Designing a Nanobody for an Alanine- and Proline-Rich Patch Ringed by Charge

Some protein surfaces offer a binder one large greasy pocket. This one does not. It presents small, shallow nonpolar side chains, mostly alanine and proline, with charged residues, many of them arginines, close around them. A good binder must cover the low nonpolar ground snugly and also answer the charges. The target is a DUF2796 domain-containing protein from Rudaea sp., and the binder is a nanobody, a single antibody domain that makes most of its contacts through three loops, CDR1, CDR2 and CDR3. Structures and outcomes alike are computed here, not measured, so whether any of these designs really binds is unknown.

Target sequence: MQHSAFADSARLSCGLRCVLLLLAATLSNSVHAQIQRQHGAHVHGEATLNLALDASQLTLTLEAPGMSFAGFEHAPRDGGERKTLDDTIAALKAPAGWLVLPPAAGCKLDEAKVTPHGFGGTYTAEQGGDAHGAHSDFDAAYRFTCATPAALRALDLRLFERFPSLHKLRINLVLPERQDSVTLVPGDTRVTLSP

Starting nanobody sequence: QVQLQESGGGLVQTGGSLRLSCKASGRTGGLLSTAWSRQAPGKQREFVASIFWDDDATYYSGSVKGRFTVSRDNAKETVYLQMNDLKPEDSAVYYCAADVEYPYSGGYRPEAYWGRGTQVTVSS

This is the structural model for those sequences.
């Protein structure tokens, strides 16, 4: 009696489990596809920009090798290199100098955070990790609030003009209706954000 | 490049109406969008309204939606801001700004241009 009723429930449950597993797999793939773009390898002359638009929030994170932005990857050795490093950090802290957002979207900068790594001295606390030949880079993060994010159809990046050692920019886009990757080279500025 | 000239500002009573104009001149062939912003004394500049030249899409801040209307005239290369039911809180310098795209050797280059502003004062 109990075993026969259980067998009928098991058959129905099996059919429902297969359907649920298929639905769960499709949902999981959609979520993983949305976050699949990750940091690239540290390559001189290259950089990675992650760009996300969610509701009114525009978020940018820049993975910036020291060679691509400052032209060196070591603690500054003289006053000239110190000035270059200071100017690079200042330029990265002020995105208005290299990022053009269309006035139509009404975006305001909420936060800009720039963290240099591997430049030693007053720039980082790491002493043992900066052996000769170690990599140096910047991590930069930016958050904007846009009054009308639907009007953010494109933006312009002038990083190549500002940082002449940068030769390639990989951009990972996570937008409400689009997930994509775009590569810019010197001479390119415009990134289309519309579908 | 592009020069932007705002006009139509002035003094108006609460509940009144005013129409601002933003005339674009110079190399206007690459106009993508025009926006209105405003800045009151001691405050940050805030977005008001915008319009796209290709499809007439319009966008408004929550504080002006339903009271203000943005429109354009292609032949005059002019964008208008019709401001109805004005309140003292609408008192500010109003600026227009344009997003413009020009061809150059590496493709197209967007530029943002700003006008000099026009004062709107709403008396109680």

Residues are numbered sequentially along each chain as shown. On the target, P103, A104, A147, T148, A150 and A151 form the nonpolar ground, while K108, R153, D156, R158, E161 and R190 supply charge. In the starting model, binder residues A35, S50, F52 and Y59 lie over the nonpolar part. Binder D54 and D55 pair with target R153, and E101, R109 and E111 pair with R190, E161 and R158. Each round below changes one or two binder residues in the running best, which at first is the starting design.

The first round makes the substitution E to L at position 101, in CDR3. E101 forms a salt bridge with target R190. Following E to L at position 101, this binder is predicted to bind the target much less tightly, and the running best stays as it was. L101 only grazes R190, and contacts from D99 to P102 and A112 to P103 disappear as well. The likely reason is charge: leucine cannot pair with an arginine.

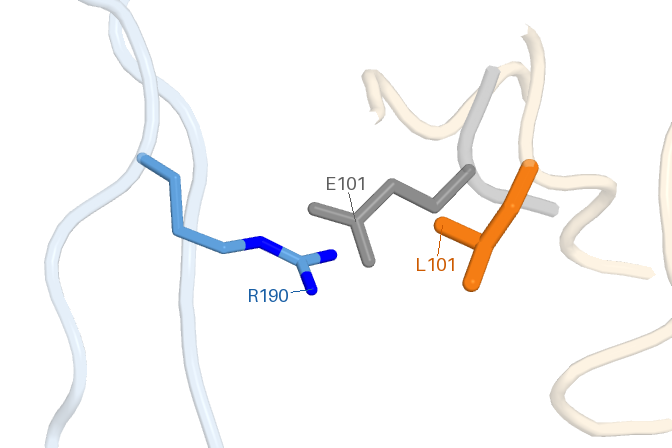
E to L at position 101 beside target R190, with the old side chain in gray, the new one in orange and the target in blue. In every panel, a dashed line is a polar contact in that particular model; the description keeps to bonds found in a majority of the models.

The second round turns to CDR1, with A to G at position 35. A35 rests its small side chain against target P103. The predicted binding outlook for A to G at position 35 is strongly negative, so A35 is kept. The model finds no dependable placement for the variant, so no new contacts can be read. Glycine lacks the methyl group that meets the proline, which may be part of the cause.

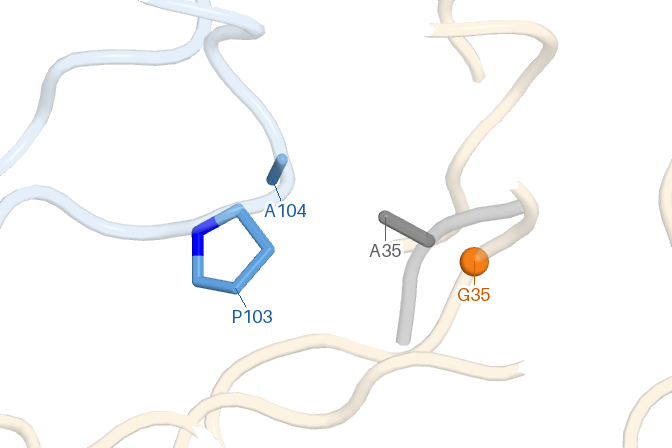
A to G at position 35, laid onto the earlier design's pose, near target P103 and A104.

Next comes A to T at position 112, in CDR3, where A112 also sits against target P103. Predicted affinity class for A to T at position 112: severely compromised. The substitution is dropped. Again the modelled pose is too uncertain to interpret, and the contacts do not show why threonine fares so badly.

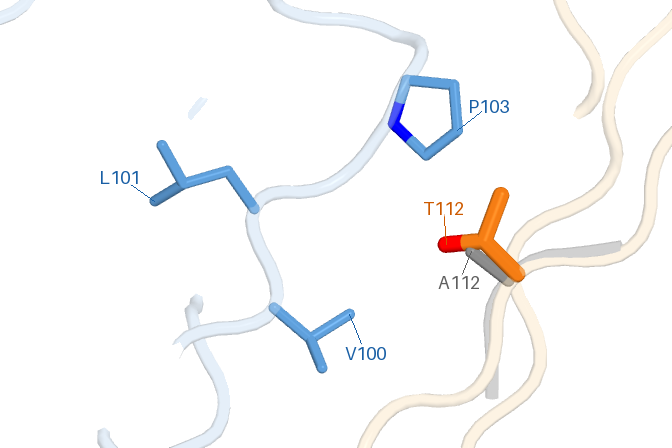
A to T at position 112, laid onto the earlier design's pose, near target V100, L101 and P103.

The fourth round pairs A to L at position 35 with S to Y at position 50, in CDR2. A35 touches P103, while the side chain of S50 hydrogen-bonds to the backbone of A104 and rests on that residue. Following A to L at position 35 and S to Y at position 50, this binder is predicted to bind the target far less tightly, and neither change is kept. No trustworthy pose emerges. Both new side chains are much larger than the old ones, so crowding is a plausible cause, but the pair cannot be separated.

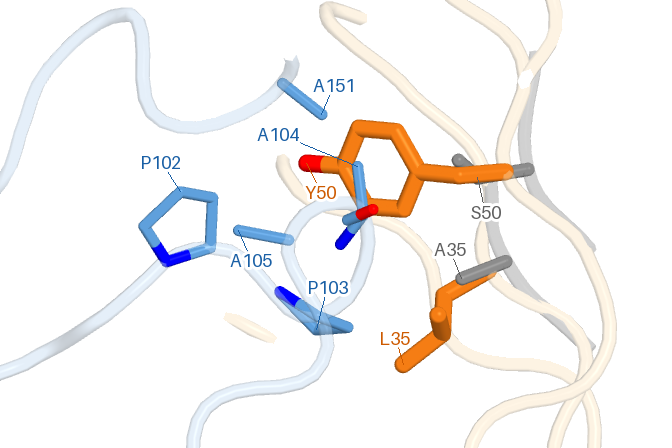
A to L at position 35 and S to Y at position 50, laid onto the earlier design's pose, near target P102, P103, A104, A105 and A151.

The fifth round tests F to E at position 52, in CDR2. F52 lies across target A104, A151 and R153. The predicted binding outlook for F to E at position 52 is strongly negative, and F52 remains. The variant's position on the target is unreliable. Glutamate could in principle attract R153, but it gives up the aromatic ring that covers the two alanines, and that loss probably matters more.

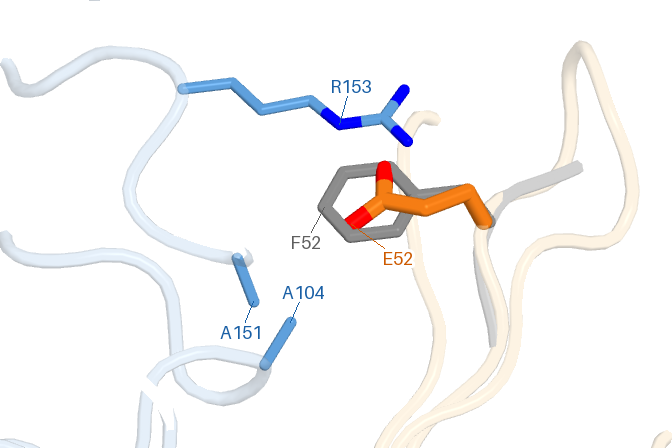
F to E at position 52, laid onto the earlier design's pose, near target A104, A151 and R153.

The sixth round combines D to N at position 55, in CDR2, with G to D at position 106, in CDR3. D55 forms a salt bridge with target R153; G106 makes only slight contact with G187 and D188. Predicted affinity class for this pair: severely compromised, so both are discarded. N55 still hydrogen-bonds to R153, but without a negative charge, and D106 holds no lasting contact. The lost charge pairing may contribute, though the round cannot divide the blame.

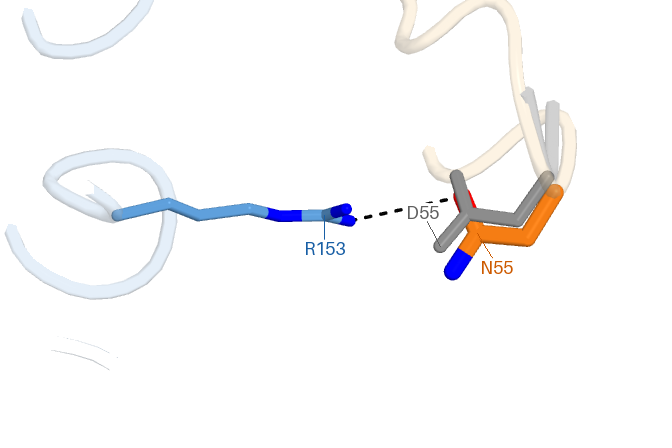
D to N at position 55 beside target R153.

In the seventh round, S to H at position 33, in CDR1, joins F to Y at position 52. S33 lightly meets target A104, and F52 covers A104, A151 and R153. Following these two substitutions, this binder is predicted to bind the target much less tightly, and the running best is unchanged. The model gives no firm placement, so neither substitution can be singled out from this round alone.

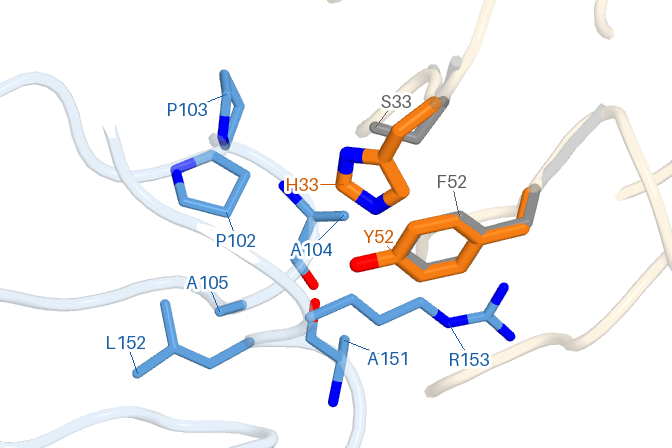
S to H at position 33 and F to Y at position 52, laid onto the earlier design's pose, near target P102, P103, A104, A105, A151, L152 and R153.

The eighth round is a conservative swap in CDR1, L to I at position 32. L32 has slight contact with target R190. The predicted binding outlook for L to I at position 32 is neutral, about level with the running best, and the change is not carried forward. I32 meets R190 just as lightly, while D99 loses its contact with P102. Leucine and isoleucine are alike in size and polarity, which fits the small effect.

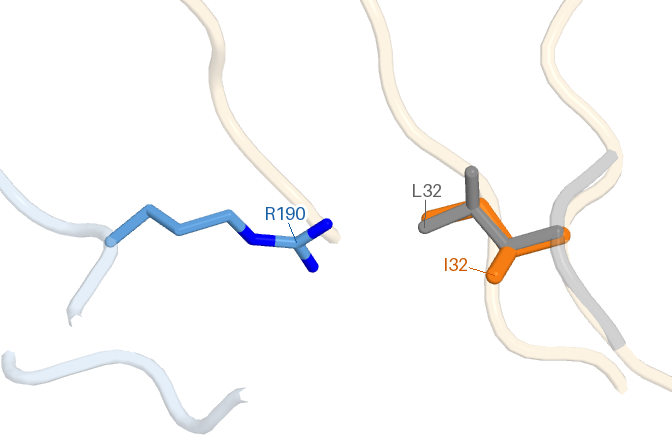
L to I at position 32 near target R190.

The ninth round places aspartate at two sites, L to D at position 32 and F to D at position 52. L32 skims R190, and F52 spans A104, A151 and R153. Predicted affinity class for the pair: severely compromised. Neither is retained, and the pose is not dependable. As with glutamate, aspartate at 52 removes the ring over the alanines, a likely contributor; the share owed to D32 is unknown.

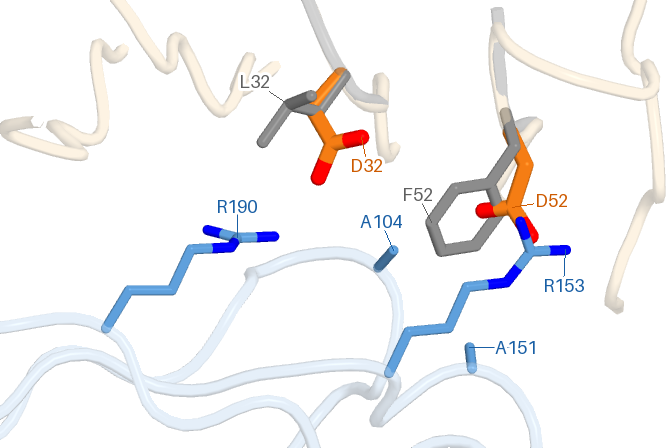
L to D at position 32 and F to D at position 52, laid onto the earlier design's pose, near target A104, A151, R153 and R190.

The tenth round makes A to L at position 57, in CDR2, where A57 lightly touches target R153. Following A to L at position 57, this binder is predicted to bind the target less tightly, a plain loss but not among the largest, and A57 stays. L57 touches R153 no more firmly than alanine did. The listed contacts do not explain the drop.

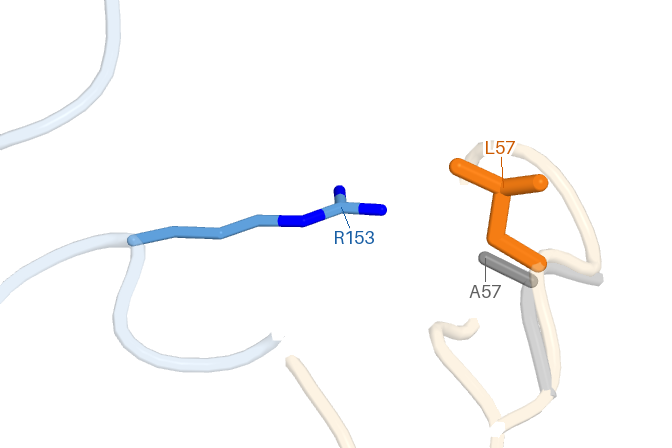
A to L at position 57 near target R153.

The eleventh round joins F to V at position 52 with Y to M at position 104, in CDR3. F52 covers A104, A151 and R153, and the side chain of Y104 hydrogen-bonds to the backbone of G187. The predicted binding outlook for this pair is strongly negative, and both are set aside. The model cannot place the interface with confidence. Two aromatic rings are lost together, so either loss, or both, could be responsible.

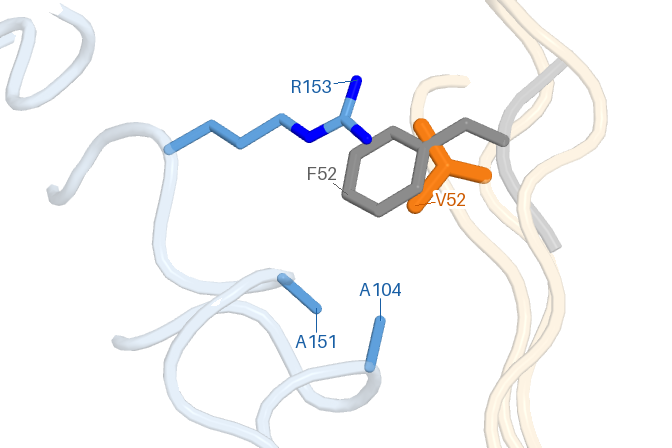
F to V at position 52 near target A104, A151 and R153.

The twelfth round puts glycine at two positions, A to G at 35 and F to G at 52. The old side chains meet P103 in the first case and A104, A151 and R153 in the second. Predicted affinity class for the pair: severely compromised, and the running best stands. No reliable pose results. Glycine at 35 was already predicted to be very costly alone, so this round says little about glycine at 52.

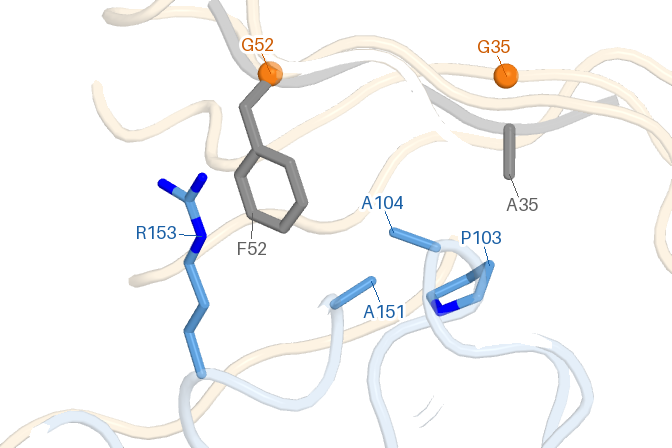
A to G at position 35 and F to G at position 52, laid onto the earlier design's pose, near target P103, A104, A151 and R153.

The thirteenth round combines L to I at position 32 with F to L at position 52. L32 lightly touches R190, and F52 spans A104, A151 and R153. Following these substitutions, this binder is predicted to bind the target much less tightly, and neither is kept. I32 behaves as before, while L52 keeps A151 and R153 but loses A104. Since I32 alone was roughly neutral, the harm probably comes mainly from L52, which is nonpolar but lacks a ring.

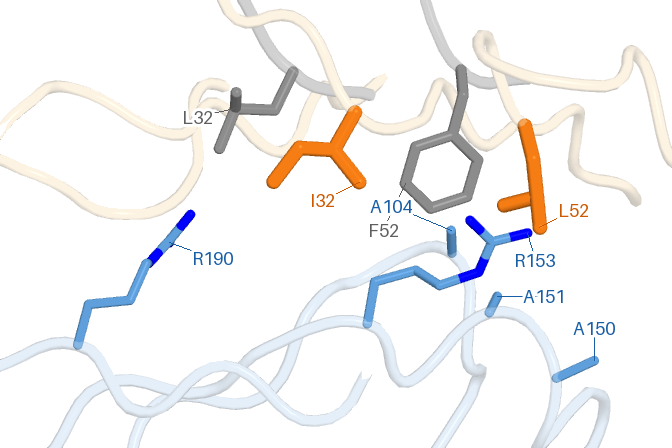
L to I at position 32 and F to L at position 52 near target A104, A150, A151, R153 and R190.

The fourteenth round exchanges two CDR2 aromatics, F to Y at position 52 and Y to F at position 59. F52 covers A104, A151 and R153; Y59 rests on T148, A150 and A151. The predicted binding outlook for this pair is positive, better than the running best, and both changes are carried forward. Y52 keeps all the contacts of F52, and its side chain adds a hydrogen bond to the backbone of A151. F59 keeps the contacts of Y59. The added bond is a likely help, though the round does not isolate it.

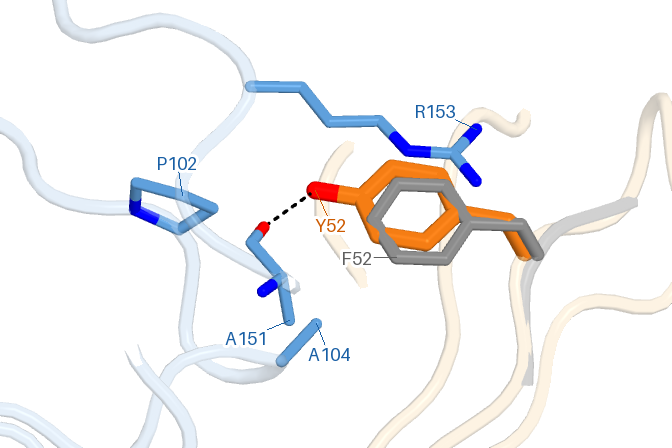
F to Y at position 52 near target P102, A104, A151 and R153.

The fifteenth round builds on that design with P to S at position 110, in CDR3. P110 lies against target D156, and its backbone hydrogen-bonds to R158. Predicted affinity class for P to S at position 110: improved, and S110 joins the running best. Its backbone now hydrogen-bonds to both D156 and R158, and its side chain to D156. Nearby, Y104 and S105 gain contact with G187. A small polar side chain probably suits this charged edge better than proline.

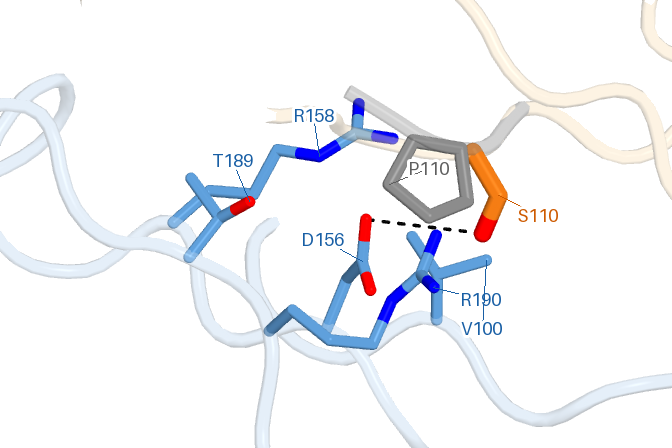
P to S at position 110 near target V100, D156, R158, T189 and R190.

The sixteenth round changes F to Y at position 59, restoring the starting residue, and A to N at position 112. F59 covers T148, A150 and A151; A112 touches P103. Following these substitutions, this binder is predicted to bind the target more tightly, and both are carried forward. Y59 makes the same contacts as F59. N112 stays on P103 and its side chain hydrogen-bonds to the backbone of L101, a probable gain, although D99 loses P102 and P103 and S110 loses its side-chain bond to D156. Asparagine is larger than the threonine that failed here, so size alone cannot explain that earlier result.

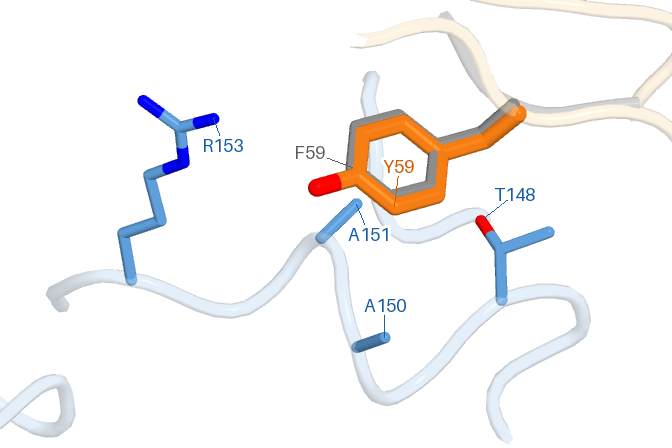
F to Y at position 59 near target T148, A150, A151 and R153.

The seventeenth round makes Y to N at position 52 and G to R at position 106. Y52 covers A104, A151 and R153 and bonds to the backbone of A151; G106 has no lasting contact. The predicted binding outlook for this pair is neutral, about level with the running best, and neither is adopted. N52 keeps only R153, while R106 reaches V185, G187 and D188 and forms a salt bridge with D188. New contacts at 106 may offset those lost at 52.

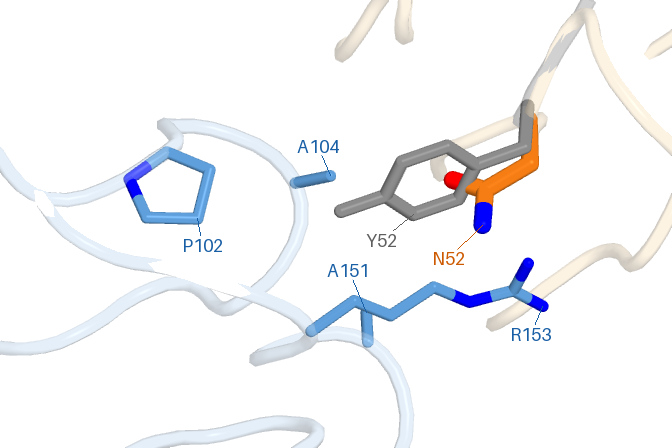
Y to N at position 52 near target P102, A104, A151 and R153.

The overall best is therefore the design from the sixteenth round, predicted to bind far better than the start. It differs at three positions: F to Y at 52, P to S at 110 and A to N at 112.

Final nanobody sequence: QVQLQESGGGLVQTGGSLRLSCKASGRTGGLLSTAWSRQAPGKQREFVASIYWDDDATYYSGSVKGRFTVSRDNAKETVYLQMNDLKPEDSAVYYCAADVEYPYSGGYRSENYWGRGTQVTVSS

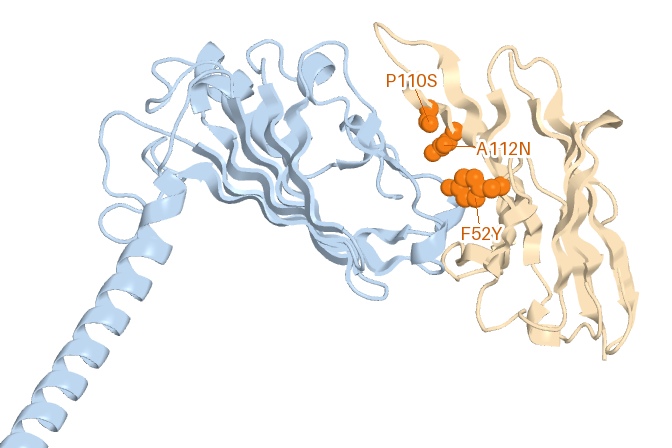
The whole final complex, with the target in pale blue, the binder in pale orange and the side chains that differ from the start as orange spheres.

What does this target want from a binder? Over A104 and A151, the predictions favor an aromatic ring at position 52, with tyrosine in the best design. Glutamate there is costly by itself, and aspartate, valine, leucine and glycine all appear in poor pairs. Asparagine holds level only alongside R106. Tyrosine also appeared in one poor pair, with H33, which casts suspicion on the histidine. Position 59 keeps its contacts with either phenylalanine or tyrosine.

Against P103, position 35 favors alanine: glycine is too little, and leucine did badly, though only alongside Y50. Position 112 favors asparagine, with some doubt because it arrived with Y59, and threonine is best avoided. S50 suits its place beside A104, but its replacement was never tested alone.

Around the rim, the predictions favor acids facing the arginines: E101 toward R190 most clearly, and D55 toward R153 more tentatively. D54, R109 and E111 also make charge pairs, but were never varied. Position 110 favors a small polar serine over proline. Leucine at 57 is best avoided, while position 32 tolerates isoleucine. In short, the predictions favor snug aromatic and small side chains over the alanines and prolines, opposite charges at the rim, and caution about adding bulk.